Design review: an antibody Fv against a putative pterin-4-alpha-carbinolamine dehydratase

The target is a putative pterin-4-alpha-carbinolamine dehydratase from a Thermoproteota archaeon.

Target sequence: MVKLSETEINERLKELKNWRKEDNYLVRNLQFDDFVSAVNFINKIVPISEELEHHPDIELKDYNKLTIKLTTHDEGGITELDFILAKKIEDIVSSAK

Starting Fv, with VH and VL each numbered sequentially: VH: QVQLVQSGAEVKKPGASVKVSCKASGYTFTSHDTNWVRQAPGQGLEWIGWIHPRIGLKKYNEKFKGRVTMTRDTSISTAYMELSRLRSDDTAVYYCATEGEGGALGIAYWGQGTLVTVSS VL: DIQMTQSPSSLSASVGDRVTITCKASQNIIVFLAWFQQKPGKAPKALIYSASNLYSGVPSRFSGSGSGTDFTLTISSLQPEDFATYYCQQYYSSPYTFGQGTKLEIK

Modelled complex:
């Protein structure tokens, strides 16, 4: 797994419009109707994270505001694995409609 | 349209290896897992593993670990599954399958299947 | 490994009947359960993901329900093209295991 350059990250982000780069993290902000909906969404990430052996930083604040942050700590930055997980999370967002 | 086209039927002797191909079209091959599933005659479905084509990340069912190898060629949008040291109970139809609108982890679109017959 | 047990193994029904097939997981899989239809000589066709969501193009007479360990596939008014074998599959944890199948036959 190799840390991506700024140029590589910017190109890959064109495919993930709702995600942004903050420092060494890919970041996704979500807001839900209530606390139960937010927790249910977190549970939907569990199988994907376990299968990839790659786990996001998750913040649930103000009962319904979820922030998901992805990085590869062992590489000190963003890798292709972060983008793979981000795409899978975004597919869950889309299917939860 | 999402389409997965597999290589043709194979007849093998015990102890041989088989390599099945799965050519993808109608979606971004490098953005989705490709799964392999088999079905012995008159039997149910058995998951073999998946590969994510971008970096070749993969997971095998432990039942097949040591005998199965999954690879891909992203230049031709093709996934491969090789099964070695074949035995008669490996006779099955082998399917590749990929994700659909169910997205992450959901198997939606299946190839037509490849019959592998192992006979002494 | 998570075992998936379908009930019944087979059933006979008439066109227009309401049909229910169940699937029980050996441990909690939340909602990570899919349903497939397979006709003889054909690849499986995906019907439902996440226990209750229909794939595009799947008729609305198909529905899924359940969470945890107990799941149900329902066909509200059976059609001639629905005679097939149905499989559930958990995709909560690898290996992604299938139920043994339920063969639905015309009466």
């Amino acid at each position: 797994m190799v840390k991506l350059s700024e140029t590589e990250i910017n190109e890959r982000l064109k495919e993930l419009k709702n995600w942004r780069k903050e420092d060494n993290y890919l970041v996704r902000n979500l807001q839900f109707d209530d606390f139960v909906s937010a927790v249910n969404f977190i549970n939907k990430i569990v199988p994907i994270s376990e299968e990839l052996e790659h786990h996001p930083d998750i913040e649930l604040k103000d009962y319904n505001k979820l922030t998901i942050k992805l990085t590869t700590h062992d590489e000190g930055g963003i890798t292709e694995l972060d983008f793979i997980l981000a795409k899978k999370i975004e597919d869950i967002v889309s299917s939860a409609k | 349209q999402v389409q997965l086209v597999q290589s043709g039927a194979e007849v093998k002797k015990p102890g041989a290896s088989v390599k099945v191909s799965c050519k993808a079209s109608g979606y971004t091959f490098t953005s989705h897992d490709t799964n392999w599933v088999r079905q012995a005659p008159g039997q149910g479905l058995e998951w073999i593993g998946w590969i994510h084509p971008r970096i070749g990340l993969k997971k095998y069912n432990e039942k097949f670990k040591g005998r199965v190898t999954m690879t891909r060629d992203t230049s031709i949008s093709t996934a491969y599954m090789e099964l070695s040291r074949l035995r008669s109970d490996d006779t099955a139809v082998y399917y590749c399958a990929t994700e659909g609108e169910g997205g992450a982890l959901g198997i939606a679109y299946w190839g037509q299947g490849t019959l592998v017959t192992v006979s002494s | 490994d998570i075992q998936m047990t379908q009930s019944p193994s087979s059933l006979s029904a008439s066109v227009g009947d309401r049909v229910t097939i169940t699937c029980k997981a050996s441990q909690n899989i939340i909602v990570f359960l899919a349903w497939f239809q397979q006709k003889p000589g054909k690849a499986p066709k995906a019907l439902i993901y996440s226990a209750s969501n229909l794939y595009s193009g799947v008729p609305s007479r198909f529905s899924g329900s359940g969470s945890g360990t107990d799941f149900t596939l329902t066909i509200s008014s059976l059609q001639p093209e629905d005679f097939a074998t149905y499989y559930c599959q958990q995709y909560y944890s690898s290996p992604y295991t299938f139920g043994q199948g339920t063969k639905l036959e015309i009466k």

All structures here, and all verdicts on how an edit affects binding, come from computation rather than measurement.

Step 1. Tyrosine in place of VL Phe32, in CDR-L1, is predicted to strengthen binding. The phenylalanine rests against Lys44 and Pro47 on a target helix. Tyrosine keeps both contacts and adds a hydrogen bond to the backbone of Lys44. The likely advantage is that the ring still covers the same surface while its new hydroxyl finds a polar partner. Elsewhere VH Lys59 loses a salt bridge with the target's Glu53, but the balance is favorable, and VL Tyr32 enters the working design.

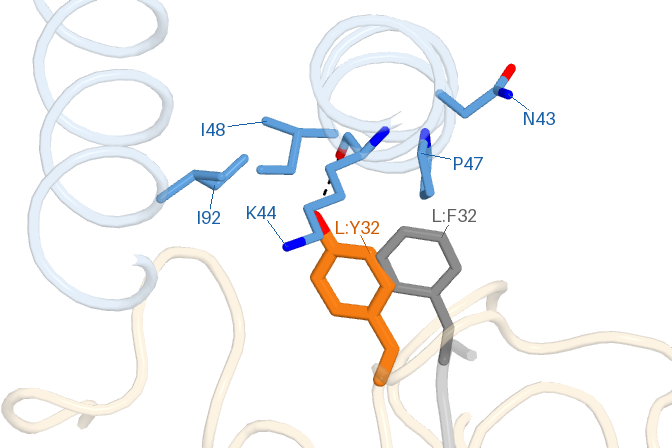
Tyrosine (orange) in place of VL Phe32 (gray), with the target's Asn43, Lys44, Pro47, Ile48 and Ile92 in blue. Each close-up shows one of several predicted models, with close polar atoms joined by dashes; the description keeps to bonds found in a majority of the models.

Step 2. With serine in place of VH Asp33, in CDR-H1, computed binding goes down. The aspartate forms a salt bridge with the target's Lys88, which the shorter, uncharged serine only grazes. VH Lys59 also switches its salt bridge from Glu51 to Glu53, and VH Glu99 is no longer close to the target's similarly charged Asp91. Any relief of that repulsion seems too small to pay for the lost charge pair at Lys88. The working design keeps Asp33.

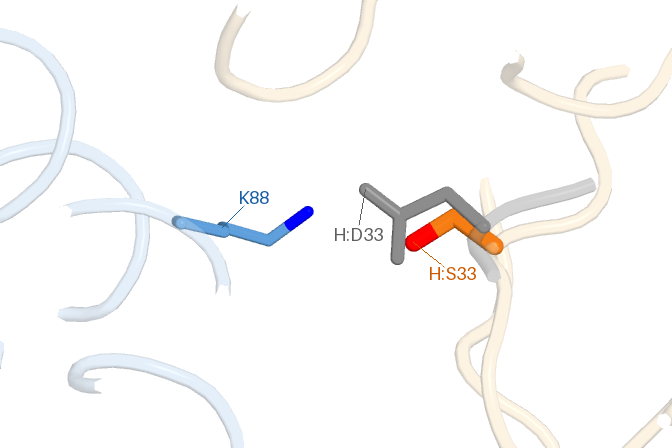
Serine in place of VH Asp33, shown with the target's Lys88.

Step 3. Phenylalanine in place of VH Leu105, in CDR-H3, improves predicted binding. In the working design the leucine leans only on the target's Lys88, whereas phenylalanine reaches Ile48, Glu51 and Leu52 as well. Ile48 and Leu52 offer a hydrophobic surface, and the carbon stems of the glutamate and lysine can extend it, so a broad ring probably fills this space between helices better than leucine does. VH Ala104 also gains a backbone hydrogen bond to Lys88, and VH Lys59 recovers its salt bridge with Glu53. Phe105 is carried forward.

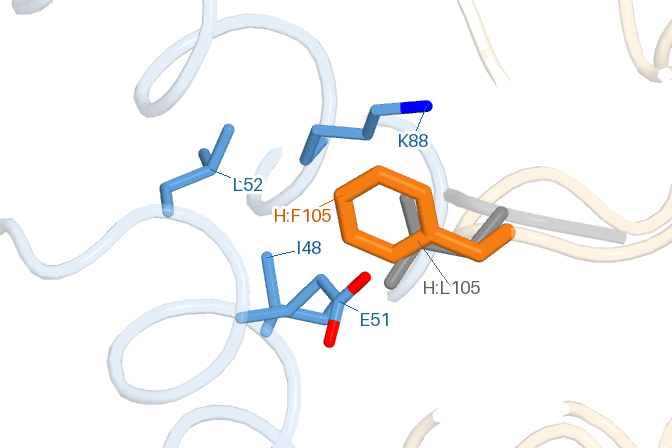
Phenylalanine in place of VH Leu105, with the target's Ile48, Glu51, Leu52 and Lys88.

Step 4. Aspartate in place of VH Ser31, in CDR-H1, leaves predicted binding essentially unchanged. The serine makes only a glancing contact with the target's Lys87. The aspartate forms no salt bridge with that lysine and instead lies near Glu15, another acid. The mismatch costs little, perhaps because water screens charges at the edge of the interface. Ser31 stays.

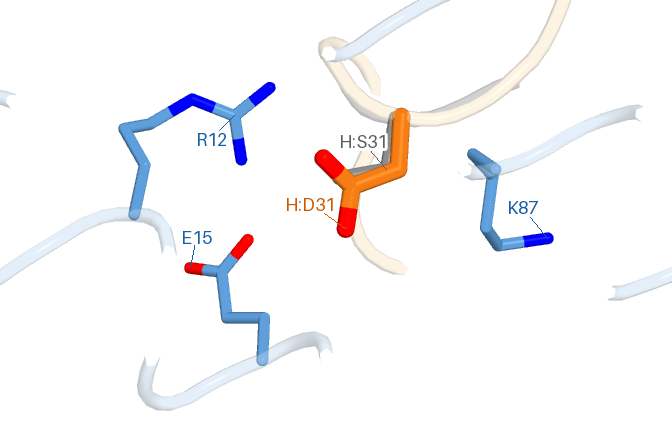
Aspartate in place of VH Ser31, with the target's Arg12, Glu15 and Lys87.

Step 5. For tyrosine in place of VH Arg54, in CDR-H2, the predicted effect is negative. The arginine has mixed surroundings: it lies against the target's Glu80 and forms a salt bridge with it, but also touches the positively charged Arg12. Tyrosine removes that meeting of like charges and still contacts Glu80, while giving up the salt bridge and the contact with Arg12. This suggests that what the arginine provides outweighs the repulsion it carries. Arg54 is retained.

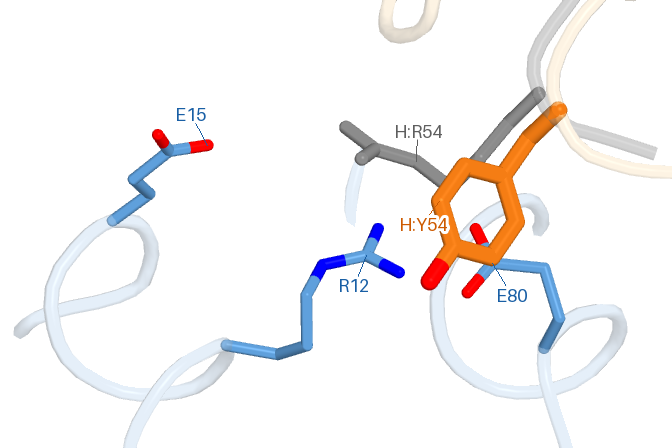
Tyrosine in place of VH Arg54, with the target's Arg12, Glu15 and Glu80.

Step 6. Tryptophan in place of VL Tyr32 is predicted to weaken binding. The larger ring keeps the contacts with the target's Lys44 and Pro47 and extends to Ile92, but the hydrogen bond to the Lys44 backbone disappears. Nearby, VL Ile30 loses contact with Asn43. Phenylalanine and tryptophan both lack that hydrogen bond and both fare less well than tyrosine, so a well-placed hydroxyl appears to be worth more here than extra ring area. The working design keeps Tyr32.

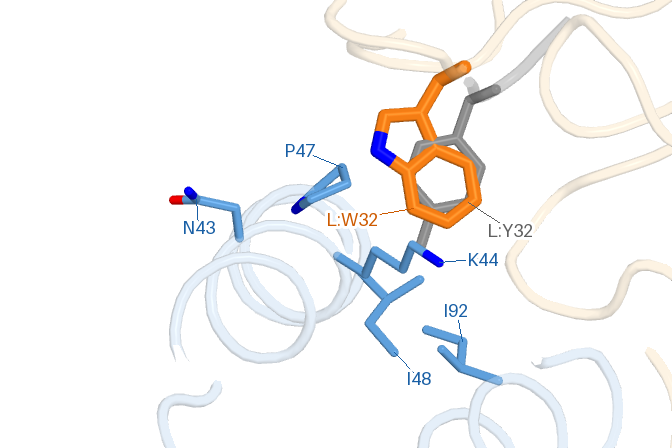
Tryptophan in place of VL Tyr32, with the target's Asn43, Lys44, Pro47, Ile48 and Ile92.

Step 7. Two edits come together, alanine in place of VH Gly106 in CDR-H3 and phenylalanine in place of VL Tyr96 in CDR-L3, and computed binding goes up. Neither residue at VH 106 has a lasting contact with the target. At VL 96, the ring stays against Glu51 but loses the hydrogen bond that tyrosine makes to it.

Several other contacts shift. VH Ala104 moves its backbone hydrogen bond from Lys88 to Asp91 and leaves Ile48, which VL Tyr32 now touches. VL Ser94 gains a backbone hydrogen bond to Glu51, while VH Lys59 loses its salt bridge with that residue. Alanine may restrict the flexibility of CDR-H3, and removing the hydroxyl may let the groups around Glu51 settle differently. Neither edit is tested alone, so the gain belongs to the pair, and both join the working design.

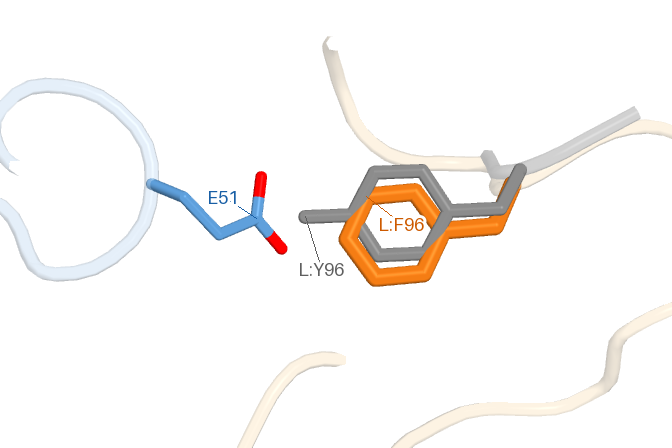
Phenylalanine in place of VL Tyr96, shown with the target's Glu51.

Step 8. Aspartate in place of VH Ser31, tried on the updated working design, makes no appreciable difference to computed binding. The serine now has no consistent contact with the target, and the aspartate again sits near the negative charge of Glu15. The edit neither breaks a useful interaction nor creates one, and it is not adopted.

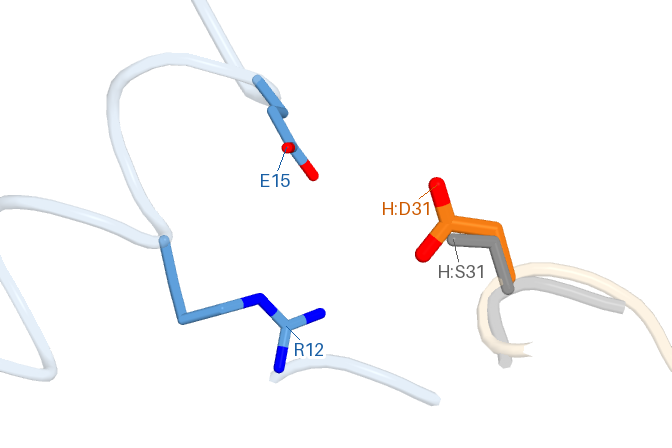
Aspartate in place of VH Ser31, with the target's Arg12 and Glu15.

Step 9. With aspartate in place of VL Ser52, in CDR-L2, predicted binding holds about level. The serine stands clear of the target, while the aspartate forms a salt bridge with Lys97. At the same time VH Phe105 loses its contact with Ile48. Lys97 is the last residue of the target sequence and is likely to be mobile and well hydrated, so a bridge to it may be worth little, or its value may be offset by the lost packing. Ser52 remains.

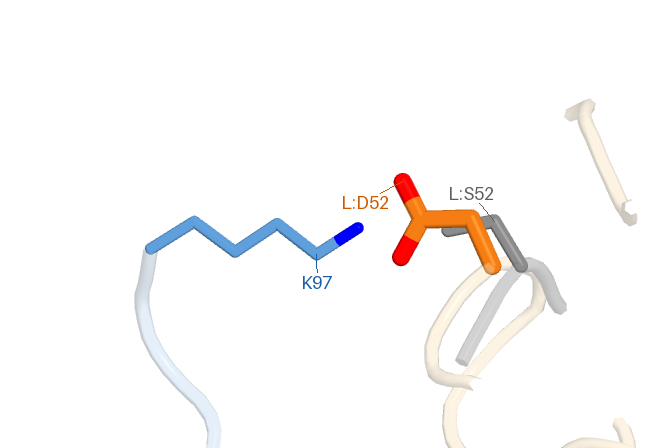
Aspartate in place of VL Ser52, shown with the target's Lys97.

Step 10. Isoleucine in place of VH Phe105 sharply reduces predicted binding. The phenylalanine spans the target's Ile48, Glu51, Leu52 and Lys88. Isoleucine keeps only Ile48 of these and picks up Pro47. The disturbance spreads: VH Ala104 loses its hydrogen bond to Asp91, VL Tyr32 leaves Ile48 and VL Tyr92 leaves Pro47, with a new hydrogen bond from Tyr32 to the Asn43 backbone in return. Being hydrophobic is evidently not enough, and a compact side chain that branches close to the backbone probably cannot cover what the ring covers. Phe105 stays.

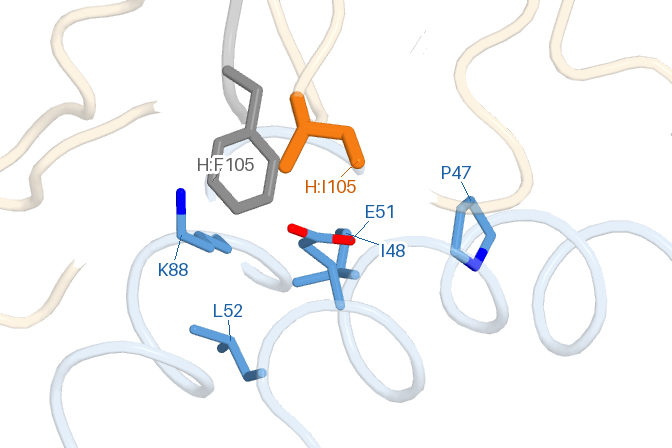
Isoleucine in place of VH Phe105, with the target's Pro47, Ile48, Glu51, Leu52 and Lys88.

Step 11. Tryptophan in place of VH Asp33 has a strongly negative predicted effect. It exchanges the salt bridge with the target's Lys88 for packing against Leu52, Ile84 and Lys88. Meanwhile VH Phe105 loses Ile48 and Lys88, and VL Tyr32 loses Ile48. New interactions of VH Lys59 with Glu51 and of the VH Ala104 backbone with Lys88 do not compensate. Serine and tryptophan both remove the negative charge and both do worse, which points to the salt bridge as important. The larger loss here may come from the indole intruding on the surface that Phe105 uses. Asp33 is kept.

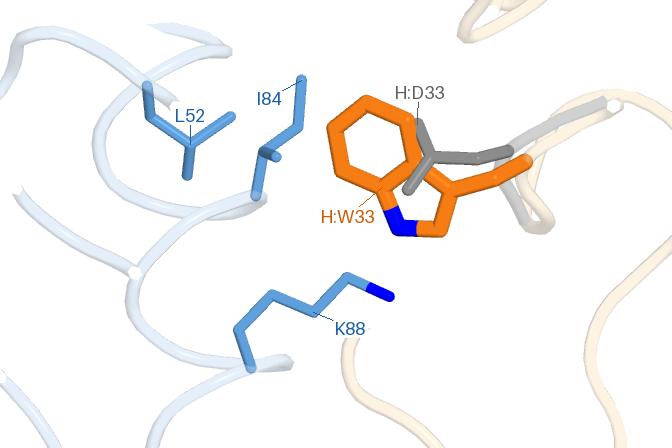
Tryptophan in place of VH Asp33, with the target's Leu52, Ile84 and Lys88.

Step 12. Aspartate in place of VH Ser31, combined with glutamate in place of VL Tyr55 in CDR-L2, leaves computed binding about where it is. Asp31 once more lies near the target's Glu15, and neither tyrosine nor glutamate at VL 55 engages the target. With no basic partner for either acid, the added negative charge has no obvious way to help. Neither edit is carried forward.

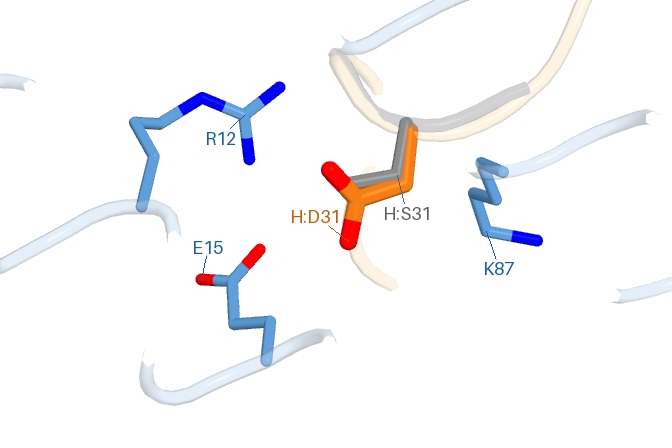
Aspartate in place of VH Ser31, with the target's Arg12, Glu15 and Lys87.

Step 13. Valine in place of VH Phe105 is predicted to weaken binding greatly. Of the ring's contacts with the target's Ile48, Glu51, Leu52 and Lys88, only a faint touch on Lys88 survives. VH Ala104 loses its hydrogen bond to Asp91, VL Tyr32 loses Ile48, and VH Arg54 loses its salt bridge with Glu80, although VH Lys59 gains one with Glu51. Valine seems too small to fill the site, and the wider losses suggest that the ring also helps hold the rest of the Fv in position. The working design keeps Phe105.

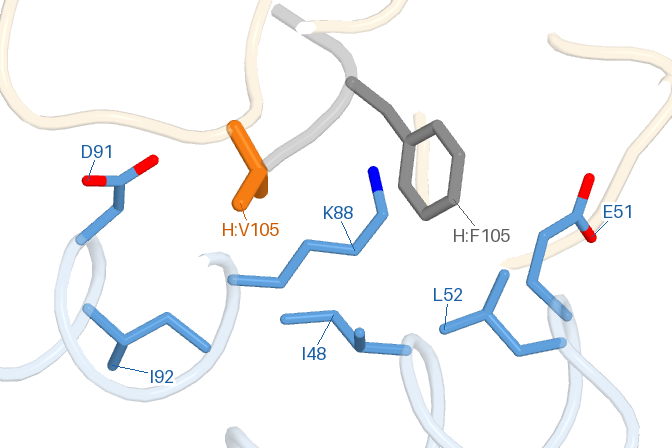
Valine in place of VH Phe105, with the target's Ile48, Glu51, Leu52, Lys88, Asp91 and Ile92.

Step 14. With glutamine in place of VH Phe105, predicted binding is reduced. Glutamine only brushes the target's Ile48 and Glu51, and the contacts with Leu52 and Lys88 are gone. VL Tyr32 again leaves Ile48, and VH Lys59 again pairs with Glu51. A slender polar side chain is a poor substitute for a ring on this surface. The loss is nevertheless smaller than with isoleucine or valine, possibly because glutamine does not branch next to the backbone and the hydrogen bond from VH Ala104 to Asp91 survives. Phe105 remains.

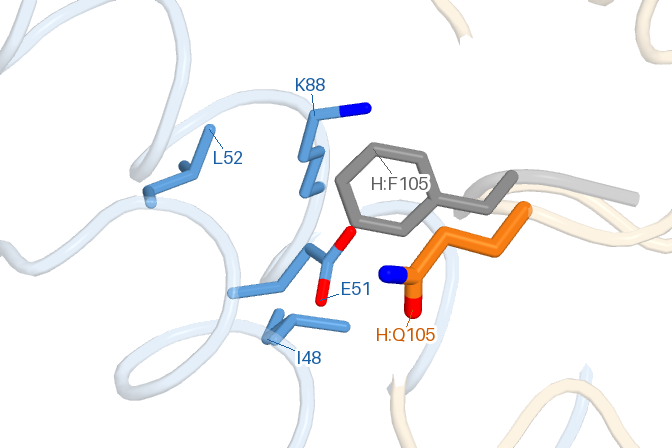
Glutamine in place of VH Phe105, with the target's Ile48, Glu51, Leu52 and Lys88.

Step 15. Leucine in place of VL Tyr92, in CDR-L3, brings computed binding down steeply. Both side chains rest on the target's Pro47, so the direct contact does not explain the size of the drop. The differences lie elsewhere: VL Tyr32 loses its hydrogen bond to the Lys44 backbone and its contact with Ile48, and VH Ala104 trades its hydrogen bond to Asp91 for packing against Ile48 and Lys88. One reading is that the ring of Tyr92 both suits the flat face of proline and supports Tyr32 in its binding position. Tyr92 is retained.

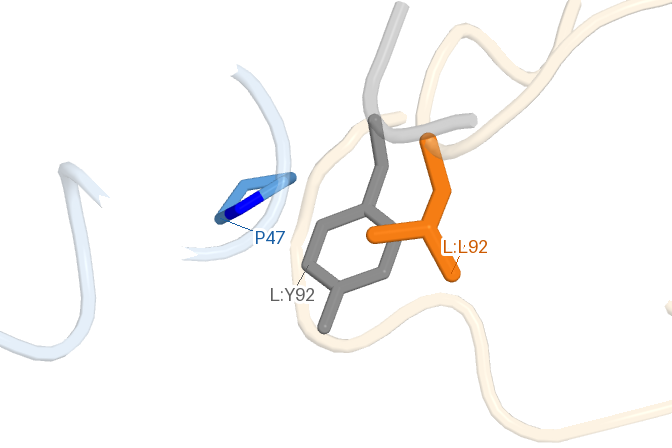
Leucine in place of VL Tyr92, shown with the target's Pro47.

Step 16. For arginine in place of VH Trp50, in CDR-H2, the predicted effect is close to neutral. The tryptophan hydrogen bonds to the target's Glu51 and lies against both Glu51 and Leu52. Arginine gives up Leu52 but stays against Glu51, forming a salt bridge with it and a hydrogen bond to its backbone. VH Lys59 loses its own hydrogen bond to that backbone. The new charge pair appears roughly to balance what is surrendered, so two quite different side chains can serve here. With no clear gain, Trp50 stays.

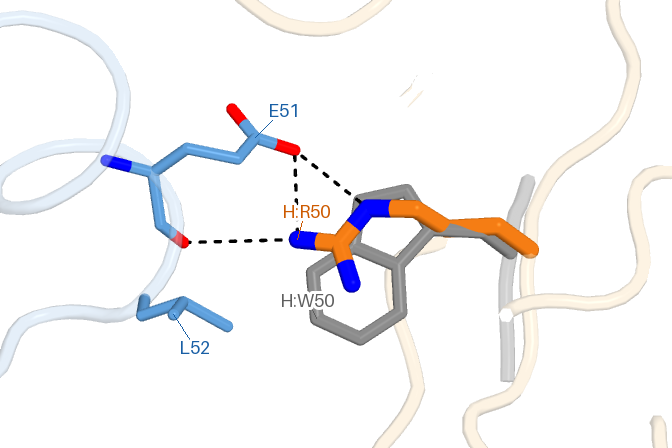
Arginine in place of VH Trp50, with the target's Glu51 and Leu52.

Step 17. Aspartate in place of VH Ser31, together with aspartate in place of VL Ser52, leaves predicted binding much the same. Neither serine holds a contact with the target. Asp31 sits near Glu15 as before, and Asp52 now only skims Lys97, which fits the idea that the salt bridge in step 9 is a loose one. These edits are neutral together as they are apart, and neither is adopted.

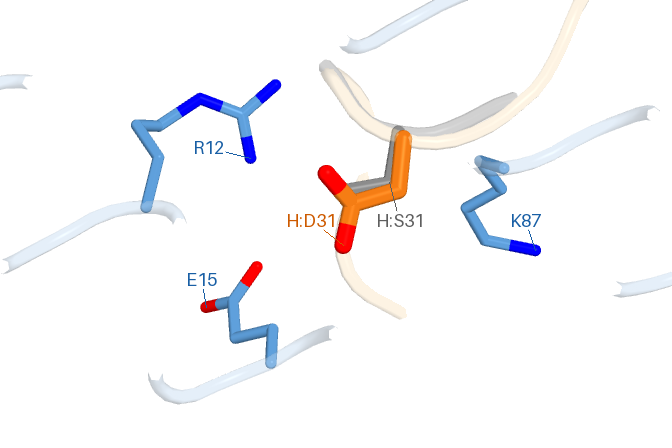
Aspartate in place of VH Ser31, with the target's Arg12, Glu15 and Lys87.

Step 18. Proline in place of VL Ile30, in CDR-L1, lowers computed binding. The isoleucine lies against the target's Asn43, and proline loses that contact. VL Tyr32 also loses its hydrogen bond to the Lys44 backbone, and VH Arg54 its salt bridge with Glu80. VH Ala104 gives up its bond to Asp91 and settles against Ile48 and Lys88. Proline has less reach and constrains the backbone, so it may reshape the loop that presents Tyr32. Ile30 is kept.

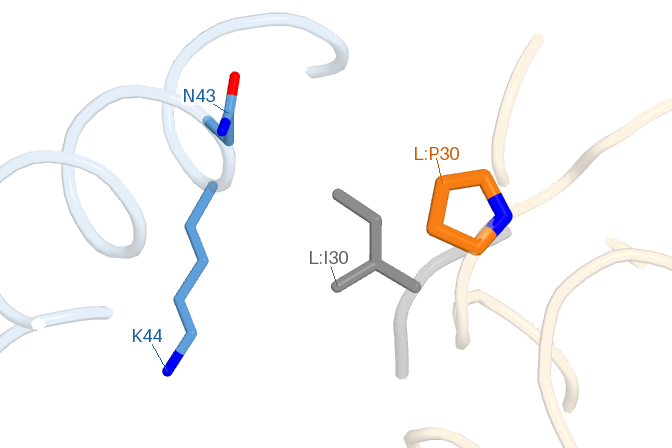
Proline in place of VL Ile30, with the target's Asn43 and Lys44.

The best design overall is the working design from step 7, which carries VH Phe105, VH Ala106, VL Tyr32 and VL Phe96. Its predicted binding is far better than that of the starting Fv, and its interface is modelled with confidence.

Final sequences: VH: QVQLVQSGAEVKKPGASVKVSCKASGYTFTSHDTNWVRQAPGQGLEWIGWIHPRIGLKKYNEKFKGRVTMTRDTSISTAYMELSRLRSDDTAVYYCATEGEGGAFAIAYWGQGTLVTVSS VL: DIQMTQSPSSLSASVGDRVTITCKASQNIIVYLAWFQQKPGKAPKALIYSASNLYSGVPSRFSGSGSGTDFTLTISSLQPEDFATYYCQQYYSSPFTFGQGTKLEIK

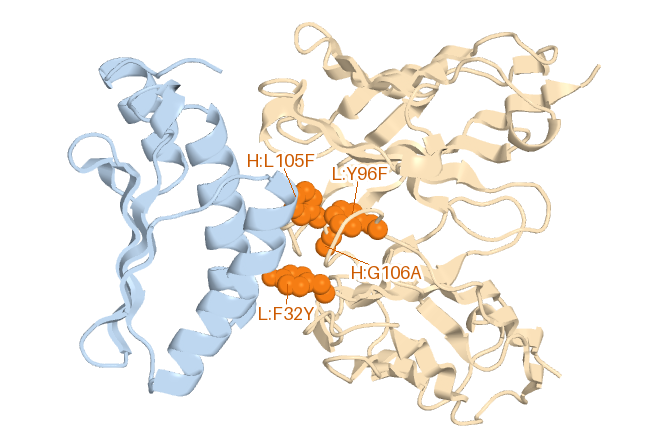
The whole final complex, with the target in pale blue, the Fv in pale orange and the side chains that differ from the start as orange spheres.

For this target, the predictions favor aromatic rings on the helical surface from Lys44 to Leu52. VH 105 does best with phenylalanine, which spans Ile48, Glu51, Leu52 and Lys88. VL 32 does best with tyrosine, whose ring covers Lys44, Pro47 and Ile48 while it hydrogen bonds to the Lys44 backbone. Tyrosine at VL 92, against Pro47, and isoleucine at VL 30, against Asn43, are each preferred to the alternative tried.

Around these rings, the predictions favor specific charge pairs: an acid at VH 33 for the target's Lys88, which VH Glu99 also engages, and arginine at VH 54 for Glu80. The target's Glu51 is met by VL Ser94, VL Phe96, VH Lys59 and a hydrogen bond donor at VH 50, where tryptophan and arginine do about equally well. VH Ala106 and VL Phe96 are supported only as a pair. VH His52 and VH Ile55 cover the target's Ile84 in the model, but their importance is untested.

The predictions argue against smaller or polar side chains at VH 105, removal of the charge at VH 33 or VH 54, tryptophan at VL 32, leucine at VL 92 and proline at VL 30. Acids added at VH 31, VL 52 or VL 55 bring no computed benefit. New contacts alone are a poor guide, since several unfavorable edits make them while disturbing VL Tyr32 or the hydrogen bond from VH Ala104 to the target's Asp91.